Interviewer: The binder covers the face of an Actinomycetota thioredoxin around its Trp-Cys-Gly-Pro-Cys active-site motif, where the start of a helix meets several loops.

The target sequence is: MPQCAACHQPLPWVADATDGDFAAVAERSKLPVIVDLWAPWCGPCRMVSPILENLARTYAGRVKLVKVNVDESPGLSRRFNAQSIPTLLLLRDGKVVDRQIGAAPESALKRWLDSALAA

The starting minibinder, 63 residues long, is: NEKFKRDFRKEFEESLKYLKEHGKKDKYERHKKAAEELLENYPEAKEELLKFMEEVYEKYFGN

How do they fit together?

Designer: Every structure and binding outcome here comes from a computational prediction, with no measurement behind it. The binder lays its first two helices over the target's stretch from Pro40 to Met47, and reaches neighbouring target loops at Asp71, Ala82, Gln83, Ala103 and Pro105. Each mutant is compared with its parent, the best design up to that point.

Interviewer: What does Tyr42Asn do to the binder?

Designer: Predicted binding is reduced. The binder's Tyr42, in the loop after helix 2, rests against target Pro105, and with asparagine the binder cannot be placed reliably. Aromatic rings pair well with proline, and a small polar amide is probably a poor substitute.

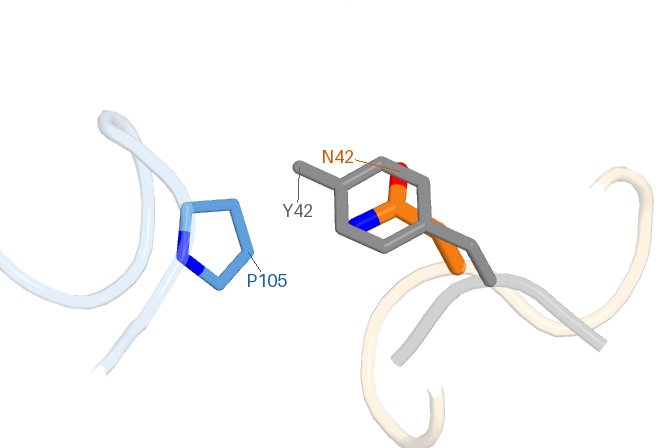
Tyr42Asn beside target Pro105, with the old side chain in gray, the new one in orange and the target in blue. Each close-up shows one of several predicted models, with close polar atoms joined by dashes; some don't hold up in repeat predictions, and the text doesn't count them.

Interviewer: And His31Phe/Ala34Ser, in helix 2?

Designer: That mutant scores below the parent. Binder His31 hydrogen-bonds to the backbone of target Trp41 and Gly43 and touches Trp41 and Cys42, while binder Ala34 meets target Pro44. The mutant's placement is uncertain. Phenylalanine cannot make those hydrogen bonds, and serine adds polarity at a nonpolar contact, so either could be responsible.

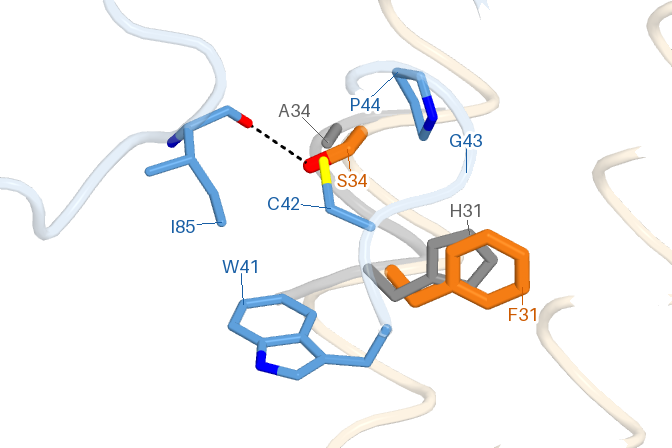
His31Phe/Ala34Ser with target Trp41, Cys42, Gly43, Pro44 and Ile85.

Interviewer: How does Asn41Arg fare?

Designer: Predicted binding is essentially unchanged, so the parent stays. At the end of helix 2, binder Asn41 touches target Pro105, and arginine reaches Ala104 as well. Extra reach alone seems to be worth little here.

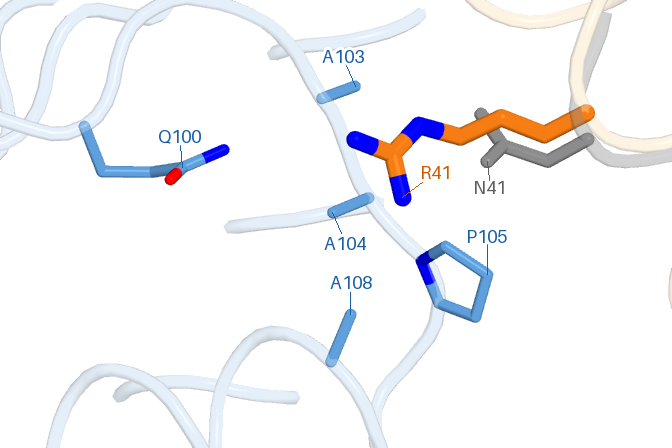
Asn41Arg near target Ala103, Ala104 and Pro105.

Interviewer: What about Phe8Glu, in helix 1?

Designer: It is a predicted loss. Binder Phe8 lies against target Met47, whereas the mutant has no dependable bound arrangement. Methionine's flexible, greasy side chain suits an aromatic partner, and a charged carboxylate probably cannot fill that role.

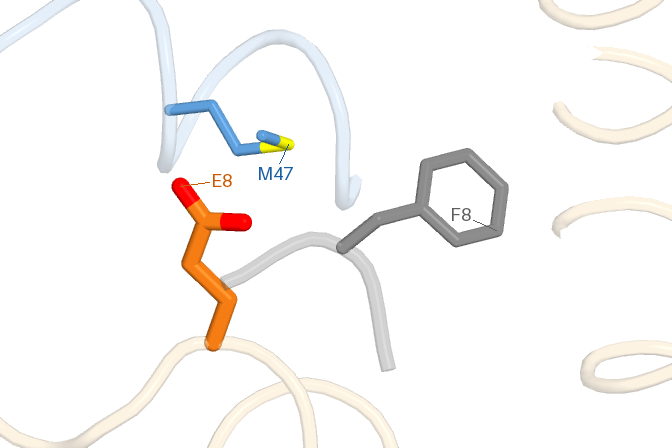
Phe8Glu laid onto the parent's pose, beside target Met47.

Interviewer: What happens with Asn41Tyr?

Designer: Predicted binding is improved, and this becomes the parent. The tyrosine covers target Ala104 in addition to Pro105, although binder Leu38 loses touch with target Pro44. Arginine reaches the same residues without benefit, which suggests that a flat, uncharged ring better suits this nonpolar loop.

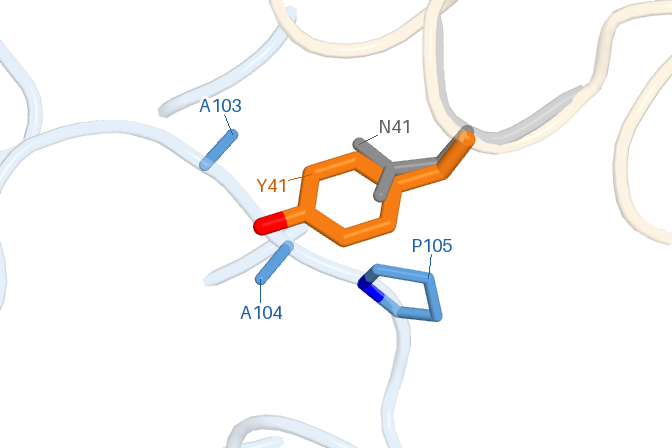
Asn41Tyr with target Ala103, Ala104 and Pro105.

Interviewer: And Tyr18Arg on that parent?

Designer: It is predicted to diminish binding. Tyr18, on binder helix 1, leans on target Pro40 and Trp41. With arginine, the model cannot settle on how the binder sits. Those target rings likely favor another ring over a flexible, charged chain.

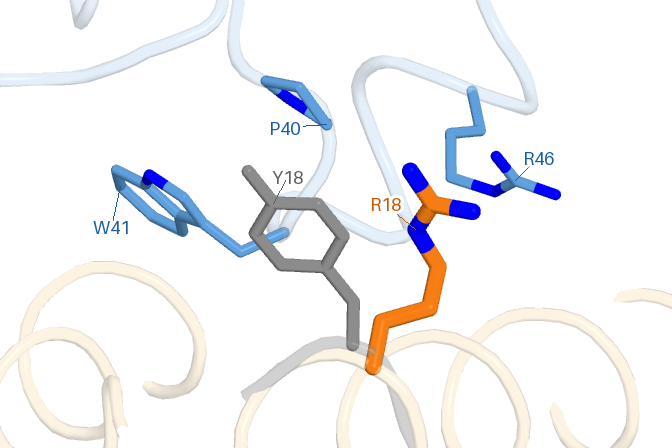
Tyr18Arg near target Pro40, Trp41 and Arg46.

Interviewer: How does Lys27Ile compare?

Designer: It scores below the parent. Both side chains contact target Trp41 from helix 2, but in the mutant binder Glu11 no longer packs against target Arg46. Lysine's long, flexible stem may fit along the tryptophan better than branched isoleucine, though the contacts do not establish that.

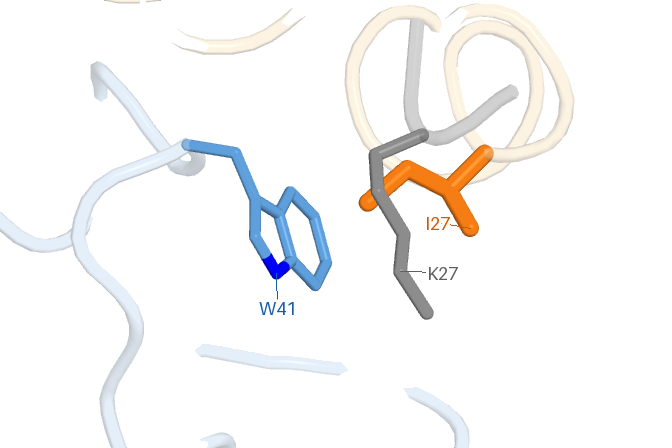
Lys27Ile beside target Trp41.

Interviewer: What does Arg30Gln do?

Designer: It scores about level with the parent and is not kept. Like arginine at this helix 2 position, glutamine lies against target Trp41 and hydrogen-bonds to the backbone of target Ala82 and Gln83. The positive charge therefore seems dispensable when those interactions survive.

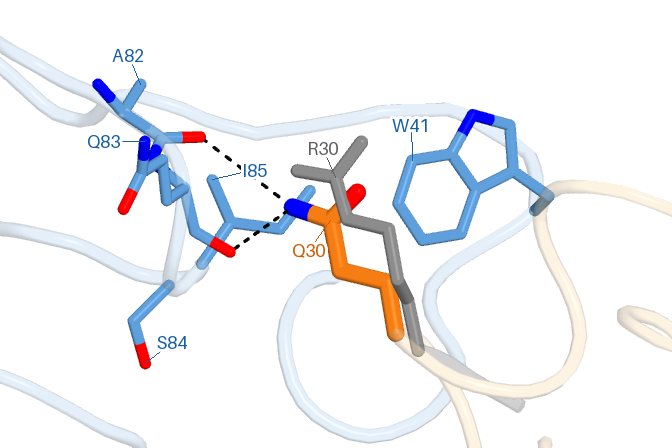
Arg30Gln with target Trp41, Ala82 and Gln83.

Interviewer: And Ala35Leu?

Designer: Predicted binding is reduced. In the parent, Ala35 on helix 2 sits against target Pro44, while the leucine version yields no trustworthy placement. There may be too little room beside the proline for a bulky side chain.

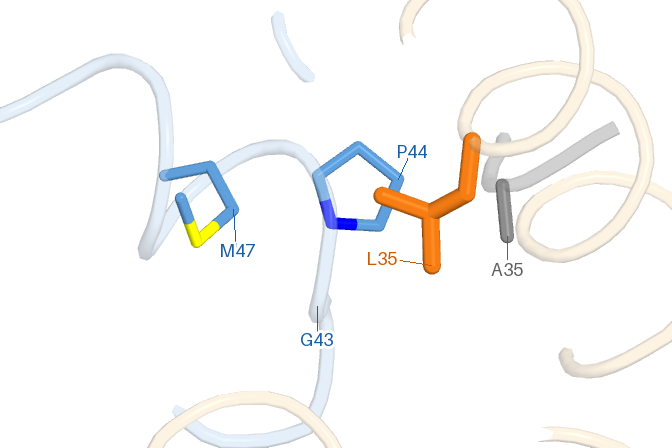
Ala35Leu near target Gly43, Pro44 and Met47.

Interviewer: What comes of Leu19Ile?

Designer: A predicted gain, and it is carried forward. Either isomer touches target Trp41 from helix 1. Elsewhere, binder Arg30 gains packing against target Gln83, and binder His31 loses its contact with target Cys42. The different branching may subtly reseat the binder, but the contacts offer no clear explanation.

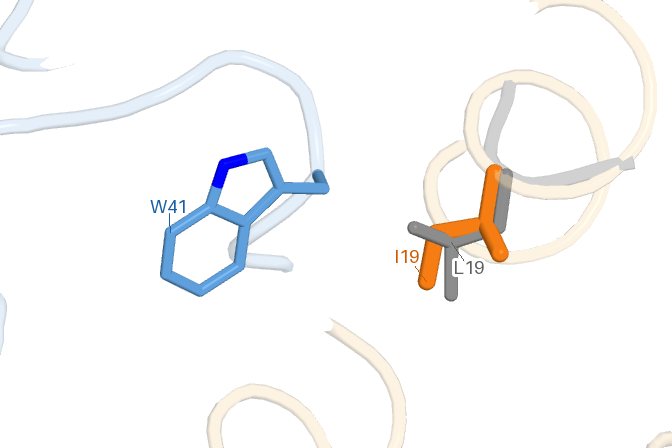
Leu19Ile beside target Trp41.

Interviewer: How about Ser15Thr, also in helix 1?

Designer: Predicted binding hardly moves, so the parent stays. Binder Ser15 touches target Trp41 and hydrogen-bonds to target Arg46 and the Gly43 backbone. Threonine gives up those bonds and nestles against target Trp41, Cys42 and Gly43. Binder Glu11 also loses its packing against target Arg46, and binder His31 its bond to the target's Trp41 backbone. The new packing may offset these losses.

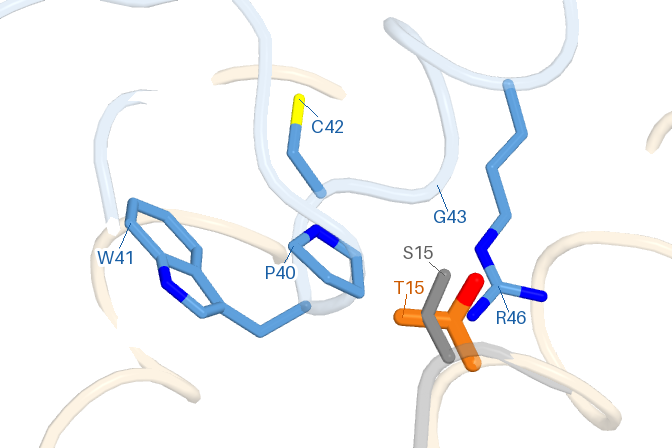
Ser15Thr with target Trp41, Cys42, Gly43 and Arg46.

Interviewer: What is the result of Ala34Glu/Ala35Glu?

Designer: The pair is predicted to destabilize the complex. Both binder alanines rest on target Pro44. Glu34 instead contacts target Ile85 and hydrogen-bonds to its backbone, while Glu35 meets target Gly43 and Pro44. Binder Ser15 loses its bond to target Gly43. Pressing carboxylates against a largely nonpolar surface probably costs more than the new contacts return, though neither mutation is tested alone.

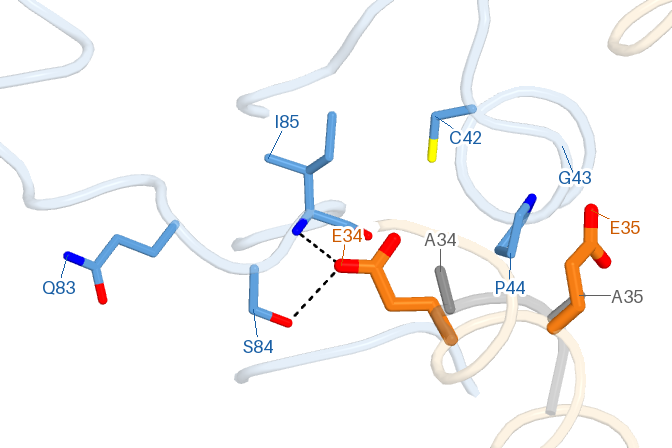
Ala34Glu/Ala35Glu near target Gly43, Pro44 and Ile85.

Interviewer: And Ser15Gly?

Designer: It scores above the parent and replaces it. Serine's hydrogen bonds to target Gly43 and Arg46 disappear, and glycine only grazes target Trp41, so the contacts do not account for the gain. Glycine usually costs helix stability, but having no side chain might let this helix settle more comfortably against the target. Together with the threonine result, it suggests that serine's bonds are expendable.

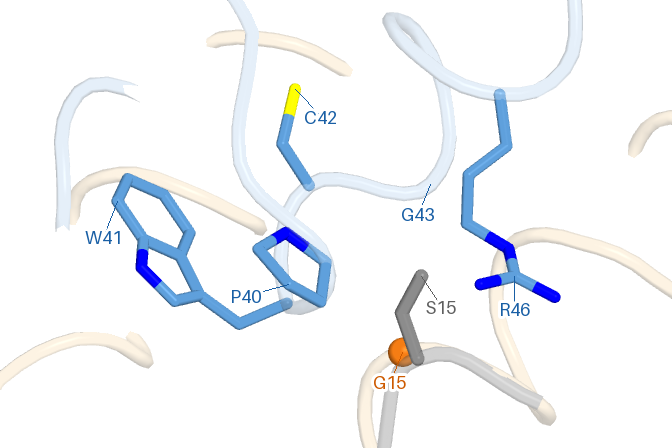
Ser15Gly with target Trp41, Gly43 and Arg46.

Interviewer: Where does Glu11Leu/Arg30Phe land?

Designer: It scores below the parent. On binder helix 1, Leu11 keeps glutamate's contacts with target Gly43, Arg46 and Met47 but forfeits the salt bridge to Arg46. Binder Phe30 touches target Trp41 and Gln83 but lacks arginine's hydrogen bonds to the Ala82 and Gln83 backbone. Each mutation removes polar pairing, so either or both may explain the loss.

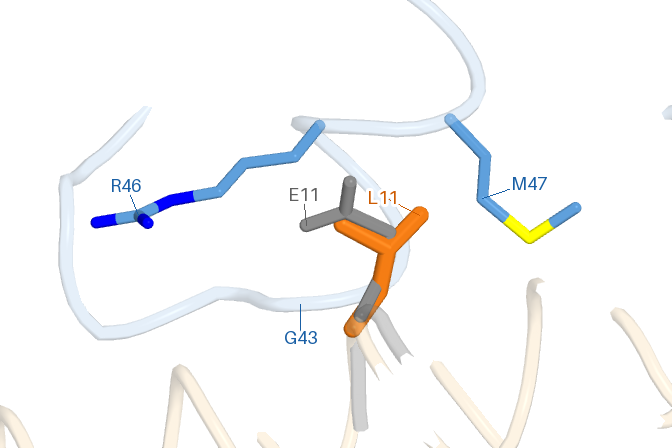
Glu11Leu beside target Gly43, Arg46 and Met47.

Interviewer: What about Ala35Ser/Glu37Met, in helix 2?

Designer: This mutant is predicted to boost binding and becomes the parent. Binder position 35 only brushes target Pro44, before and after. Binder Glu37 skims target Ser84 and Gly102, whereas methionine settles against Ile101 on a target strand. That hydrophobic contact is a plausible source of the gain, but the mutations arrive together and neither can be credited alone.

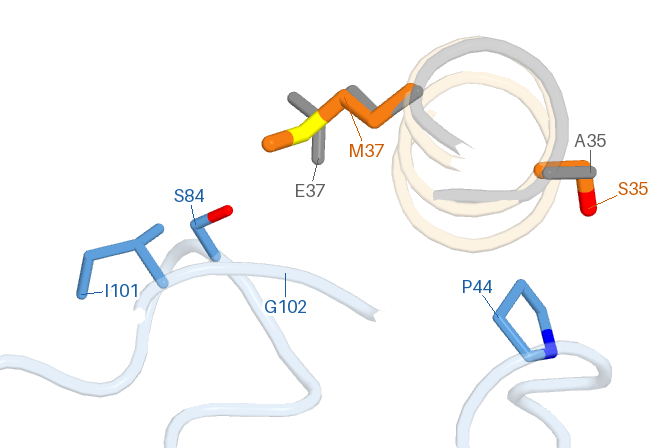
Ala35Ser/Glu37Met with target Pro44, Ser84, Ile101 and Gly102.

Interviewer: And Lys27Tyr/Tyr41Phe?

Designer: It is a predicted loss. Binder position 27 still touches target Trp41, and binder position 41 still covers target Ala104 and Pro105, so the contacts leave the result unexplained. Replacing the lysine may hurt, as it does with isoleucine, but the hydroxyl missing from Phe41 could matter too.

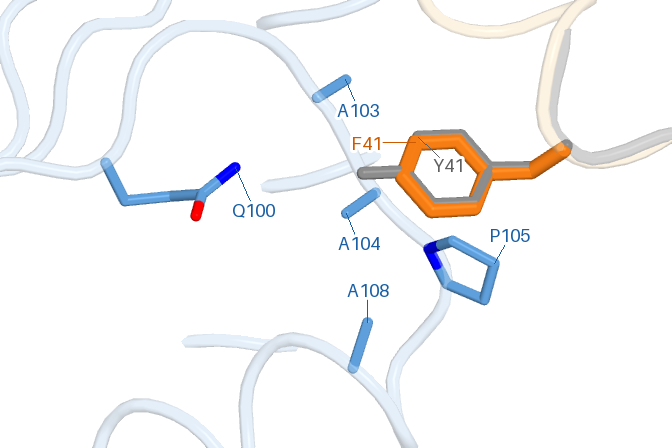
Tyr41Phe near target Ala103, Ala104 and Pro105.

Interviewer: Which design ranks best overall?

Designer: The one carrying Ser15Gly/Leu19Ile/Ala35Ser/Glu37Met/Asn41Tyr. It scores far above the starting design, and its interface is predicted with confidence.

Its sequence is: NEKFKRDFRKEFEEGLKYIKEHGKKDKYERHKKASEMLLEYYPEAKEELLKFMEEVYEKYFGN

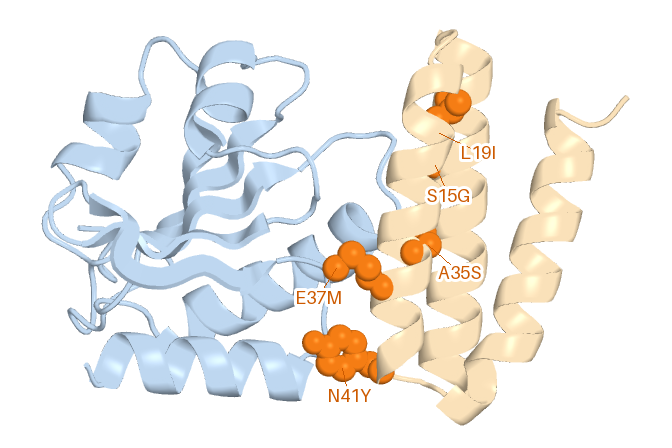
The whole final complex, with the target pale blue, the binder pale orange and side chains that differ from the start as orange spheres.

Interviewer: So what does this target want from a binder?

Designer: The predictions favor surrounding target Trp41 with binder Tyr18, Ile19, Lys27, Arg30 and His31. They also favor nonpolar cover for the neighbouring patches: binder Phe4, Phe8 and Leu38 on target Met47, the rings of binder Tyr41 and Tyr42 on target Pro105, and possibly binder Met37 on target Ile101.

Polar partners complete the modelled interface. Binder His31 and either arginine or glutamine at position 30 hydrogen-bond to the target backbone. In the best design, binder Glu11 and Glu14 form salt bridges with target Arg46, as binder Lys24 does with target Asp71.

Near the target's active-site motif, the predictions prefer small binder residues: glycine at 15, alanine at 34, and alanine or serine at 35. They argue against adding bulk or charge beside target Pro44, swapping the interface's aromatic rings for polar or charged side chains, and replacing the polar residues at binder positions 11, 27, 30 and 31 with hydrophobic ones, though much of that last evidence comes from paired mutations.